# Recognizing an acidic surface on a DUF6894 protein

An aspartate on a helix, with an arginine on one side and a glutamate on the other, marks the site on this DUF6894 domain-containing protein from Hyphomicrobiales. Acidic loops and a patch of hydrophobic side chains lie nearby. The binder is an antibody Fv.

Target sequence: MKRYYFDLYNGDGLVSDENGQLFESPEQARAEAIRILHDIARDEMPDRDLVKITLKMRDTGGTQVLEASLTLNAAWTA

Starting Fv: VH: QVQLQQSRAELARPGASVKMSCKASGYGSNSLFMQWVKQRPGQALEWIGYIIMAMNLVKNNQKFKDKATLTADKSSSTAYMQLSSLTSDDSAVYYCARGGSRRAYWGQGTTLTVSS VL: DIVLTQSPAILSVTPGDSVSLSCRASQSVDNKLHWYQQRSHESPRLLITYASELASGIPSRFSGNGSGTDFTLNINSVETEDFGMYFCQQTYSIPRTFGGGTKLEIK

Here is the predicted structure of the unmutated complex.
């Protein structure tokens, strides 16, 4: 079991994870990061033409070990 | 289409504790972000804190650090707030709200009355 | 804590009047300033987010402007359903804070 921390960048500035979560593998932690990102994007993307949401995963040493982002860019062409 | 249903009004004695709930339902009901707000009669809104359910992460207004405890159950899409060591100053309407987006969904409020 | 000062405290108007409500922050909140309406005995309702963006389902007679420390909510041609309290909120820093409110009442 290893502890990973998720930091969120969603247009409201940085939201730091001070607690972290325990996972049996880094693959499980990655899957959770992707799920969190999907949940956030569901709340944000329908309302904006330009959205970038980034989730950064840190290990206990403070090293960023994963970054996941979703970007929506919509523009009128007519 | 998120709906926030708050628990019923509470009547409590000074020194007691109460635990309120806020259940999210509808499309996107596993909302990332649930905040809690206090409003005493005739007064401005006070921000208590928020919980990011997806991350089980809490940020608190320092003013409420020893008063309010924020928790959540992701499987039921329910956020909780426990208020401890109640005094008459805790008598207020308490709202949950889904935040972090351009859309704001507010619960109907839970009225707490603390009287001896 | 960032203090939001709203003025005036009370605005007495006749339906059809156009009004502006002020919110001043004690330090810059960038564009992270939001406006809420609260009618008597109701939950707050988001009107304007990020200083100037109209919230979903809000009539176009509402508009907002400003950045940094000075923000304005405009209501063009006030309607009878517009009477009530108006609050600004900043989400730039923790704790998030609200202004003291402006009561919009019928003259």
């Amino acid at each position: 079991m290893k502890r990973y921390y998720f930091d969120l960048y969603n247009g409201d500035g940085l939201v730091s994870d001070e607690n972290g979560q325990l996972f049996e593998s880094p693959e499980q932690a990655r899957a959770e990061a992707i799920r969190i990102l999907h949940d956030i994007a569901r709340d944000e993307m329908p309302d904006r033409d330009l959205v970038k949401i980034t989730l950064k995963m840190r290990d206990t040493g403070g090293t960023q070990v994963l970054e996941a982002s979703l970007t929506l860019n919509a523009a009128w062409t007519a | 289409q998120v709906q926030l249903q708050q628990s019923r009004a509470e009547l409590a004695r000074p020194g007691a504790s109460v635990k309120m709930s806020c259940k999210a339902s509808g499309y996107g009901s596993n909302s990332l972000f649930m905040q809690w707000v206090k409003q005493r009669p005739g007064q401005a809104l006070e921000w208590i804190g928020y919980i990011i359910m997806a991350m089980n992460l809490v940020k608190n207004n320092q003013k409420f650090k020893d008063k309010a405890t924020l928790t959540a159950d992701k499987s039921s899409s329910t956020a909780y707030m426990q208020l401890s060591s109640l005094t008459s100053d805790d008598s207020a309407v308490y709202y949950c709200a889904r935040g972090g987006s351009r859309r704001a969904y507010w619960g109907q409020g839970t009225t707490l009355t603390v009287s001896s | 804590d960032i203090v939001l000062t709203q003025s005036p405290a009370i605005l007495s108007v006749t339906p059809g009047d156009s009004v502006s409500l002020s919110c001043r922050a004690s330090q810059s909140v960038d564009n992270k300033l939001h406006w809420y309406q609260q009618r008597s005995h109701e939950s707050p309702r988001l009107l304007i987010t990020y200083a100037s963006e109209l919230a979903s389902g809000i009539p176009s007679r509402f508009s907002g402007n400003g950045s940094g420390t000075d923000f304005t909510l405009n209501i063009n041609s006030v309607e009878t359903e517009d009477f009530g309290m108006y609050f600004c909120q900043q989400t730039y820093s923790i704790p998030r804070t609200f202004g003291g409110g402006t009561k919009l009442e019928i003259k």

Every structure and outcome here comes from computation, not experiment. Numbering is sequential along each chain. Antibody residues carry the prefix VH or VL, and unprefixed residues, such as that aspartate, D43, are the target's. Each mutant is compared with the baseline, the best design up to that point.

## 1. VH I52W/R98K

VH I52, in CDR-H2, rests against V15, while VH R98, in CDR-H3, forms a salt bridge with D43. The mutant underperforms in silico. It yields no reliable pose, so its contacts are unknown. Tryptophan may be too bulky, or lysine may reach D43 less well than arginine.

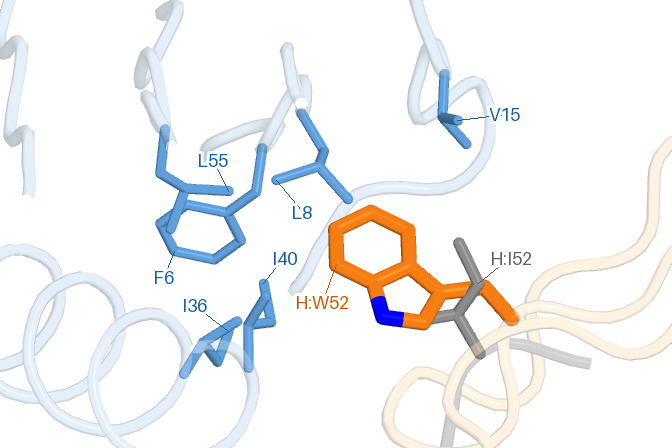
VH I52W near F6, L8, V15, I36, I40 and L55, with the old side chain gray, the new one orange and target residues blue. Throughout, dashed lines are the polar contacts of just the one model drawn; only those that persist from model to model count as bonds in the text.

## 2. VH L57F/S101D

VH L57, in CDR-H2, lies against D17, and VH S101, in CDR-H3, has no lasting contact. In silico, this pair underperforms the baseline. No binding mode is predicted with confidence. An added carboxylate could be repelled by this acidic surface, though the larger ring may also be responsible.

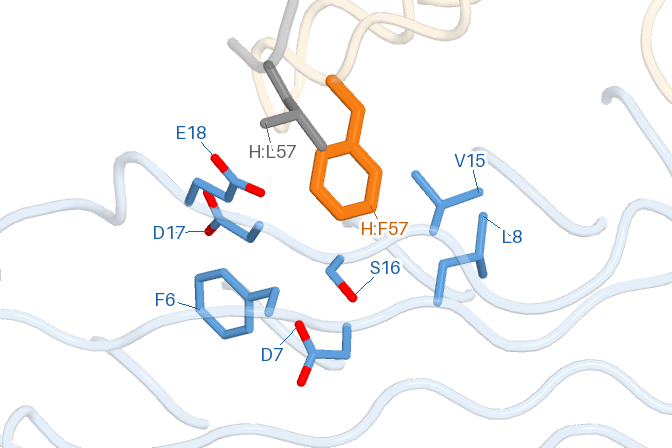
VH L57F beside F6, D7, L8 and the V15–E18 segment.

## 3. VH S31G with VL Y92E

VH S31, in CDR-H1, grazes D43, whereas VL Y92, in CDR-L3, makes no steady contact. The mutant outperforms in silico and becomes the baseline. VH G31 and VH L32 both gain backbone hydrogen bonds to D43, while VH L32 leaves I40. VL E92 still has no steady partner. Glycine may let the loop turn its backbone toward the carboxylate, but neither change is tested alone.

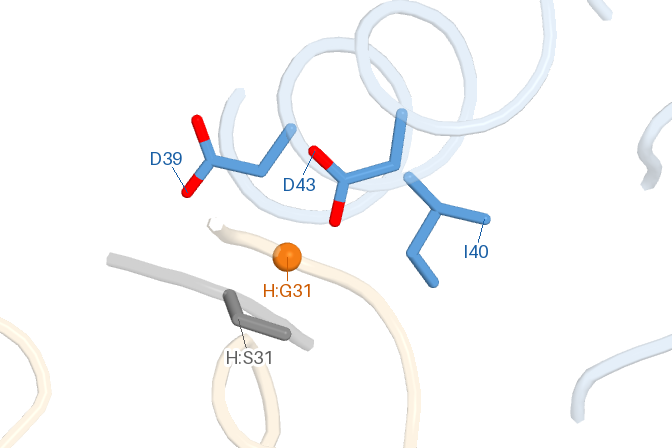
VH S31G near D39, I40 and D43.

## 4. VH L32G/S101G

VH L32 now packs against D43 and hydrogen-bonds to it through the backbone, while VH S101 remains unengaged. The double glycine mutant ties with the baseline in silico and is not kept. VH G32 retains the hydrogen bond, and VH G101 brushes P46 and D47. VH F33 gains packing on L8 and E44, as does VH I52 on I40, but VH Y27 loses P46 and VH R103 no longer packs on D47. Gains and losses may cancel, and the leucine side chain appears dispensable.

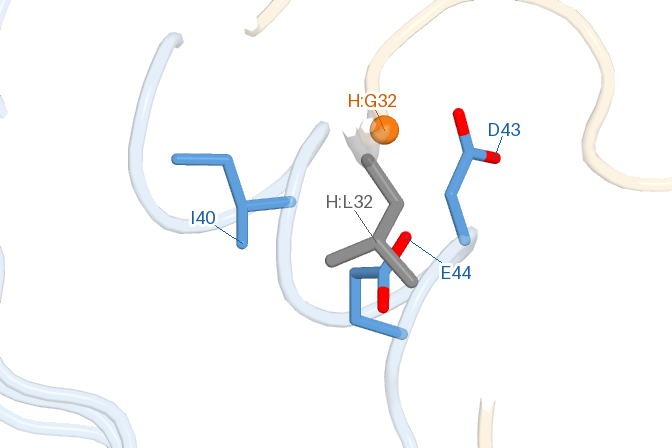
VH L32G near I40, D43 and E44.

## 5. VH L32A/G100R

The same leucine against D43 is changed along with VH G100, a CDR-H3 residue with no stable contact. The result outperforms in silico, and both changes are carried forward. VH R100 forms salt bridges with D12 and E44. VH A32 preserves both the packing and the backbone bond at D43, and VH F33 settles on L8. A long cation between two acids is a plausible source of the gain, although alanine may contribute.

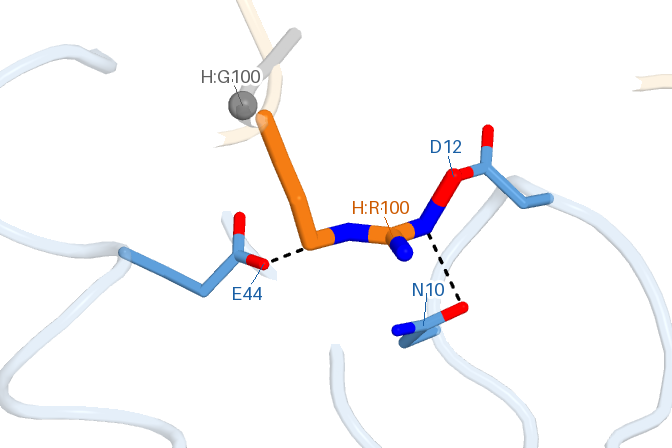
VH G100R with N10, D12 and E44.

## 6. VH Y27H/M55L

VH Y27, in CDR-H1, packs on P46, and VH M55, in CDR-H2, sits among F6, L8, I36 and L55. The mutant underperforms in silico. VH H27 has no steady contact, and VH L55 keeps only F6 and I36. VH F33 gains contacts with I40 and D43, but the VH K59 bond to the S16 backbone and the VH K74 salt bridge with D39 disappear. Unbranched methionine probably reaches further into the hydrophobic patch than leucine, though losing the tyrosine may also matter.

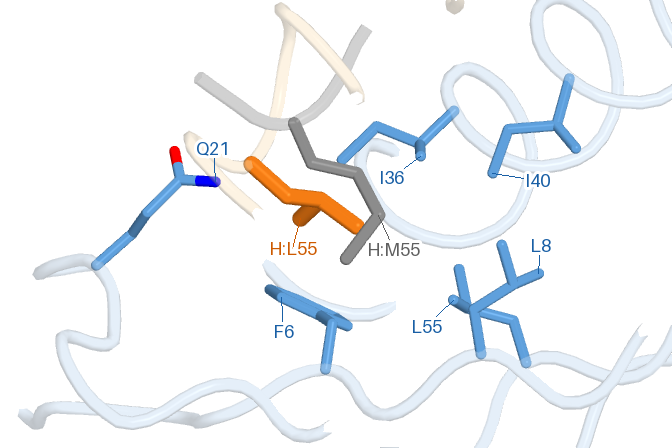
VH M55L among F6, L8, Q21, I36, I40 and L55.

## 7. VH F33H/M53A

VH F33, in CDR-H1, leans on L8, while VH M53, in CDR-H2, has no regular partner. Together the changes underperform in silico. VH H33 only skims D43, VH A53 stays unengaged, and VH L57 loses D17. The polar imidazole is likely a poorer neighbor for L8, and removing methionine could also alter the shape of CDR-H2.

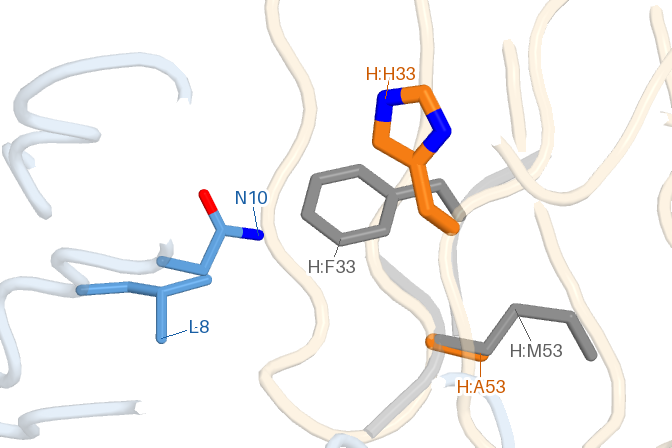
VH F33H/M53A near L8 and N10.

## 8. VH G31R/I52F

VH G31 lightly touches D39, I40 and D43, and VH I52 lightly touches L8, V15 and I40. This mutant underperforms by a wide margin in silico. The pose shifts, with VH R31 forming a salt bridge to D39 and VH F52 packing on I36 and I40. Meanwhile VH A32 loses its backbone bond to D43, VH M55 loses L8, and VH K59 loses S16. The larger side chains seem to make their own contacts by displacing established ones.

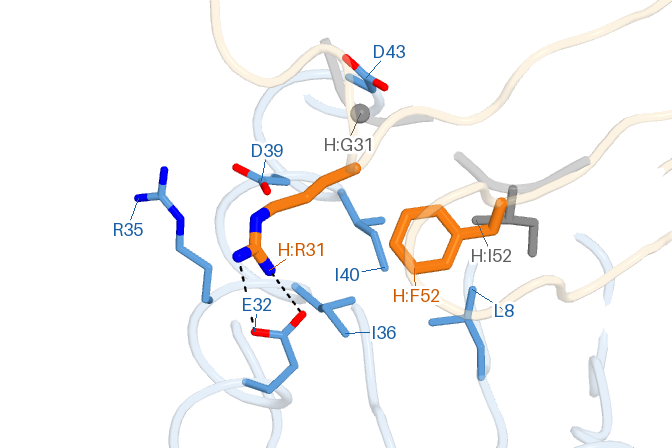
VH G31R/I52F near L8 and helix residues E32, R35, I36, D39, I40 and D43.

## 9. VH G28N/I52D

VH G28, in CDR-H1, just reaches D43, and VH I52 borders L8, V15 and I40. In silico, the mutant underperforms heavily. No dependable pose emerges. A charge among hydrophobic residues is probably costly, and the loop may also need its glycine. Tryptophan, phenylalanine and aspartate at VH 52 all appear in losing pairs, suggesting a preference for a medium aliphatic side chain.

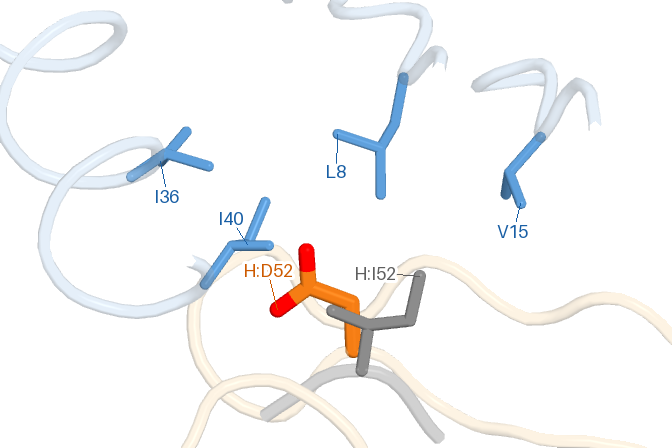
VH I52D near L8, V15, I36 and I40.

## 10. VH A54I with VL Y50F

VH A54, in CDR-H2, skirts the helix from E32 to I40, and VL Y50, in CDR-L2, hydrogen-bonds to D12. The combination underperforms in silico. VH I54 packs on I36, D39 and I40, while VL F50, lacking the hydroxyl, trades D12 for packing on R48. Both VH F33 and VH M55 lose L8, and VH K74 loses D39. Isoleucine may hold the loop away from the hydrophobic patch, and the missing hydrogen bond may add to the cost.

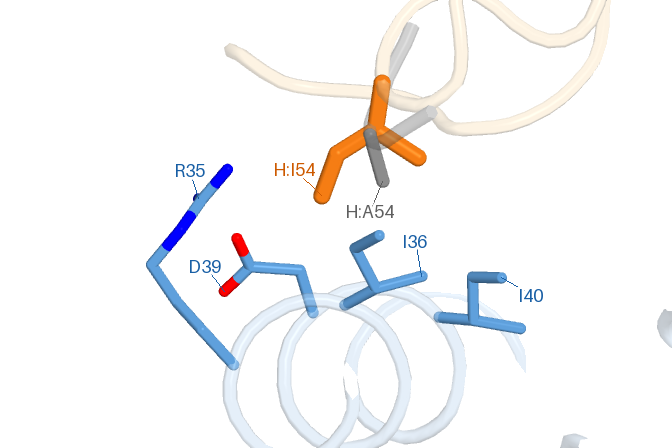
VH A54I against R35, I36, D39 and I40.

## 11. VH N30G/R100K

VH N30, in CDR-H1, makes only glancing contact with R42 and D43, whereas VH R100 bridges D12 and E44. The mutant matches the baseline in silico, so it is set aside. VH G30 has the same faint contacts, and VH K100 keeps the D12 salt bridge while packing on E44. Positive charge near D12 seems more important than which cation supplies it.

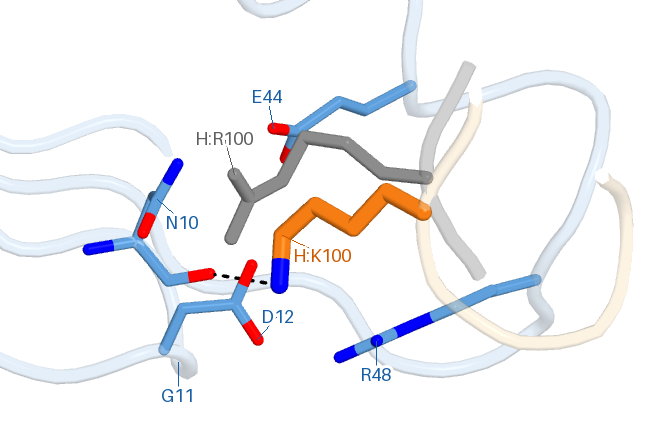
VH R100K near N10, G11, D12, E44 and R48.

## 12. VH N30R/M34I

VH N30 sits at the edge of R42 and D43, and VH M34, also in CDR-H1, has no steady target contact. This pair outperforms in silico and forms the new baseline. Neither new side chain engages the target consistently. The backbone bond to D43 passes from VH A32 to VH F33, which leaves L8. VH L57 gains V15, and VH R102 approaches the like-charged R48. These contacts do not explain the gain, which might reflect loop shape or added positive charge.

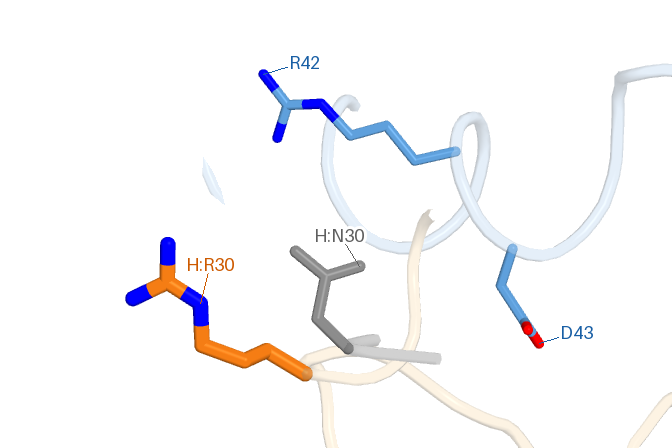
VH N30R near R42 and D43.

## 13. VH G28P/L57F

VH G28 grazes R42 and D43, while VH L57 packs on V15 and D17. The mutant underperforms sharply in silico. VH P28 only brushes R42, and VH F57 spreads across V15, S16 and D17. VH R30 takes up a salt bridge with D39 as VH K74 loses its own, and the VH F33–D43 and VH K59–S16 hydrogen bonds vanish. Proline may constrain CDR-H1, or the ring may crowd VH K59 away from S16. Either reading fits the earlier losses involving these positions.

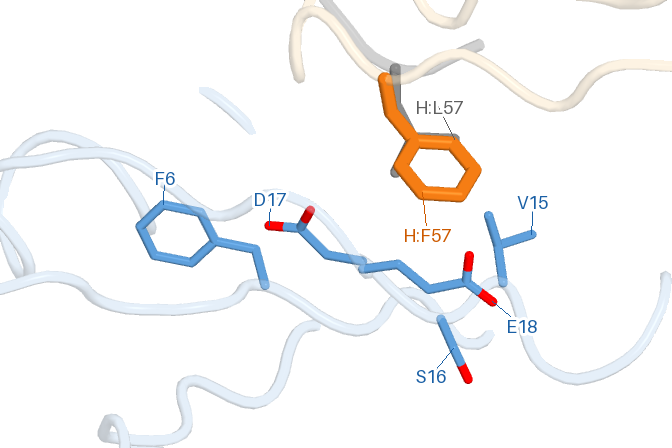
VH L57F beside F6, V15, S16, D17 and E18.

## 14. VH K59R/R98Y

VH K59, in CDR-H2, hydrogen-bonds to the S16 backbone, and VH R98 pairs with D43. In silico, the changes greatly underperform the baseline. VH R59 scarcely reaches V15 and S16. VH Y98 packs on D43 and hydrogen-bonds to it, but cannot offset its charge, and VH F33 loses its backbone bond there. Since the lysine variant at VH 98 also loses, D43 may favor arginine specifically, although both variants come with a second change.

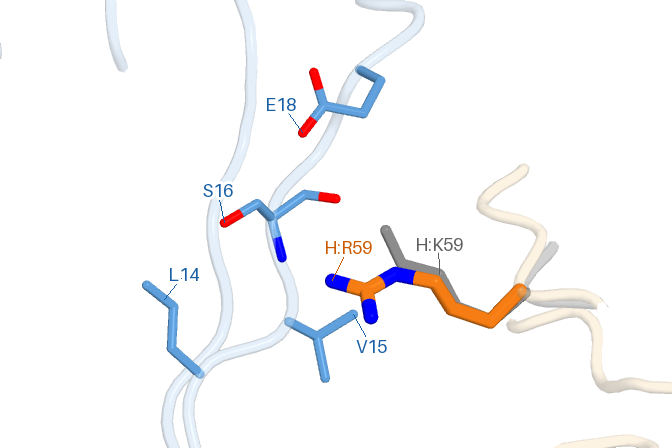
VH K59R near L14, V15, S16 and E18.

## 15. VH R100N/R102K

In this baseline, VH R100 forms a salt bridge with D12 and hydrogen-bonds to N10 and the G13 backbone. VH R102, also in CDR-H3, packs on R48 despite their shared charge. The mutant underperforms in silico. VH N100 retains only packing and a hydrogen bond at D12, VH K102 hardly meets D47 and R48, and the CDR-H1 contacts rearrange. Given that lysine is tolerated at VH 100, lost charge and reach are the likely cause, though the change at VH 102 may share the blame.

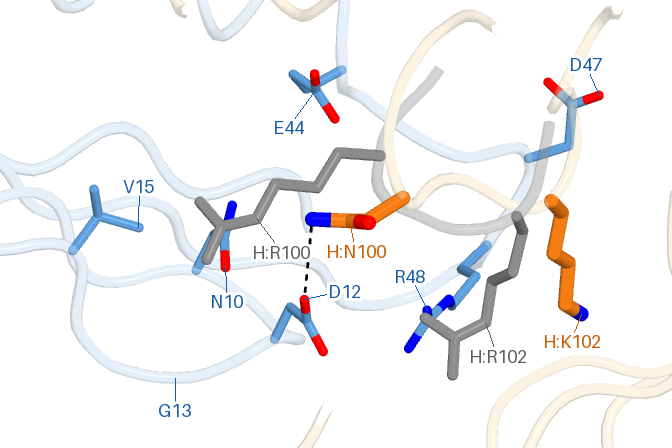
VH R100N/R102K near N10, D12, G13, V15, E44, D47 and R48.

## The best design and what the target wants

The best design is mutant 12, which carries VH N30R/S31G/L32A/M34I/G100R and VL Y92E. It far outperforms the starting Fv in silico, and its interface is predicted with moderate confidence.

Final Fv: VH: QVQLQQSRAELARPGASVKMSCKASGYGSRGAFIQWVKQRPGQALEWIGYIIMAMNLVKNNQKFKDKATLTADKSSSTAYMQLSSLTSDDSAVYYCARGRSRRAYWGQGTTLTVSS VL: DIVLTQSPAILSVTPGDSVSLSCRASQSVDNKLHWYQQRSHESPRLLITYASELASGIPSRFSGNGSGTDFTLNINSVETEDFGMYFCQQTESIPRTFGGGTKLEIK

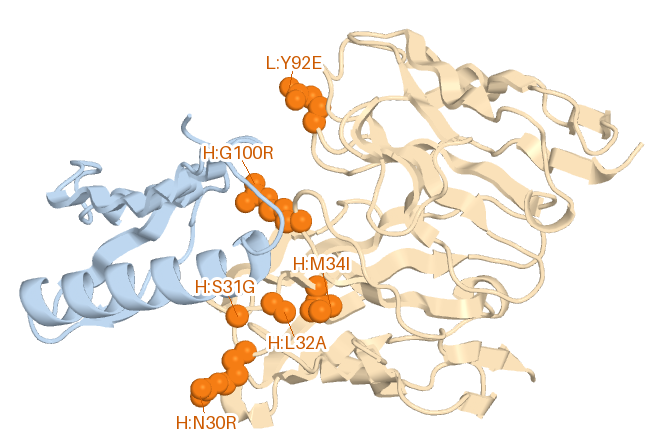
The final complex, with the target pale blue, the binder pale orange and side chains that differ from the start as orange spheres.

The predictions favor cations facing the target's acids: arginine at VH 98 for D43, and arginine or lysine at VH 100 for D12. Salt bridges from VH K74 to D39 and VH R103 to D47 persist in the final model, though neither position is varied. Small residues at VH 31 and 32 suit a CDR-H1 that offers its backbone to D43, while VH K59 and VL Y50 supply hydrogen bonds to the S16 backbone and D12.

On the hydrophobic patch of F6, L8, I36 and I40, the models favor flexible methionine at VH 55, flanked by isoleucine at VH 52, alanine at VH 54 and leucine at VH 57, with phenylalanine kept at VH 33. They disfavor extra bulk at VH 52, 54 or 57, aspartate at VH 52 or 101, replacement of VH G28, and loss of positive charge at VH 98 or 100. Because every mutant pairs two changes, these preferences remain inferences.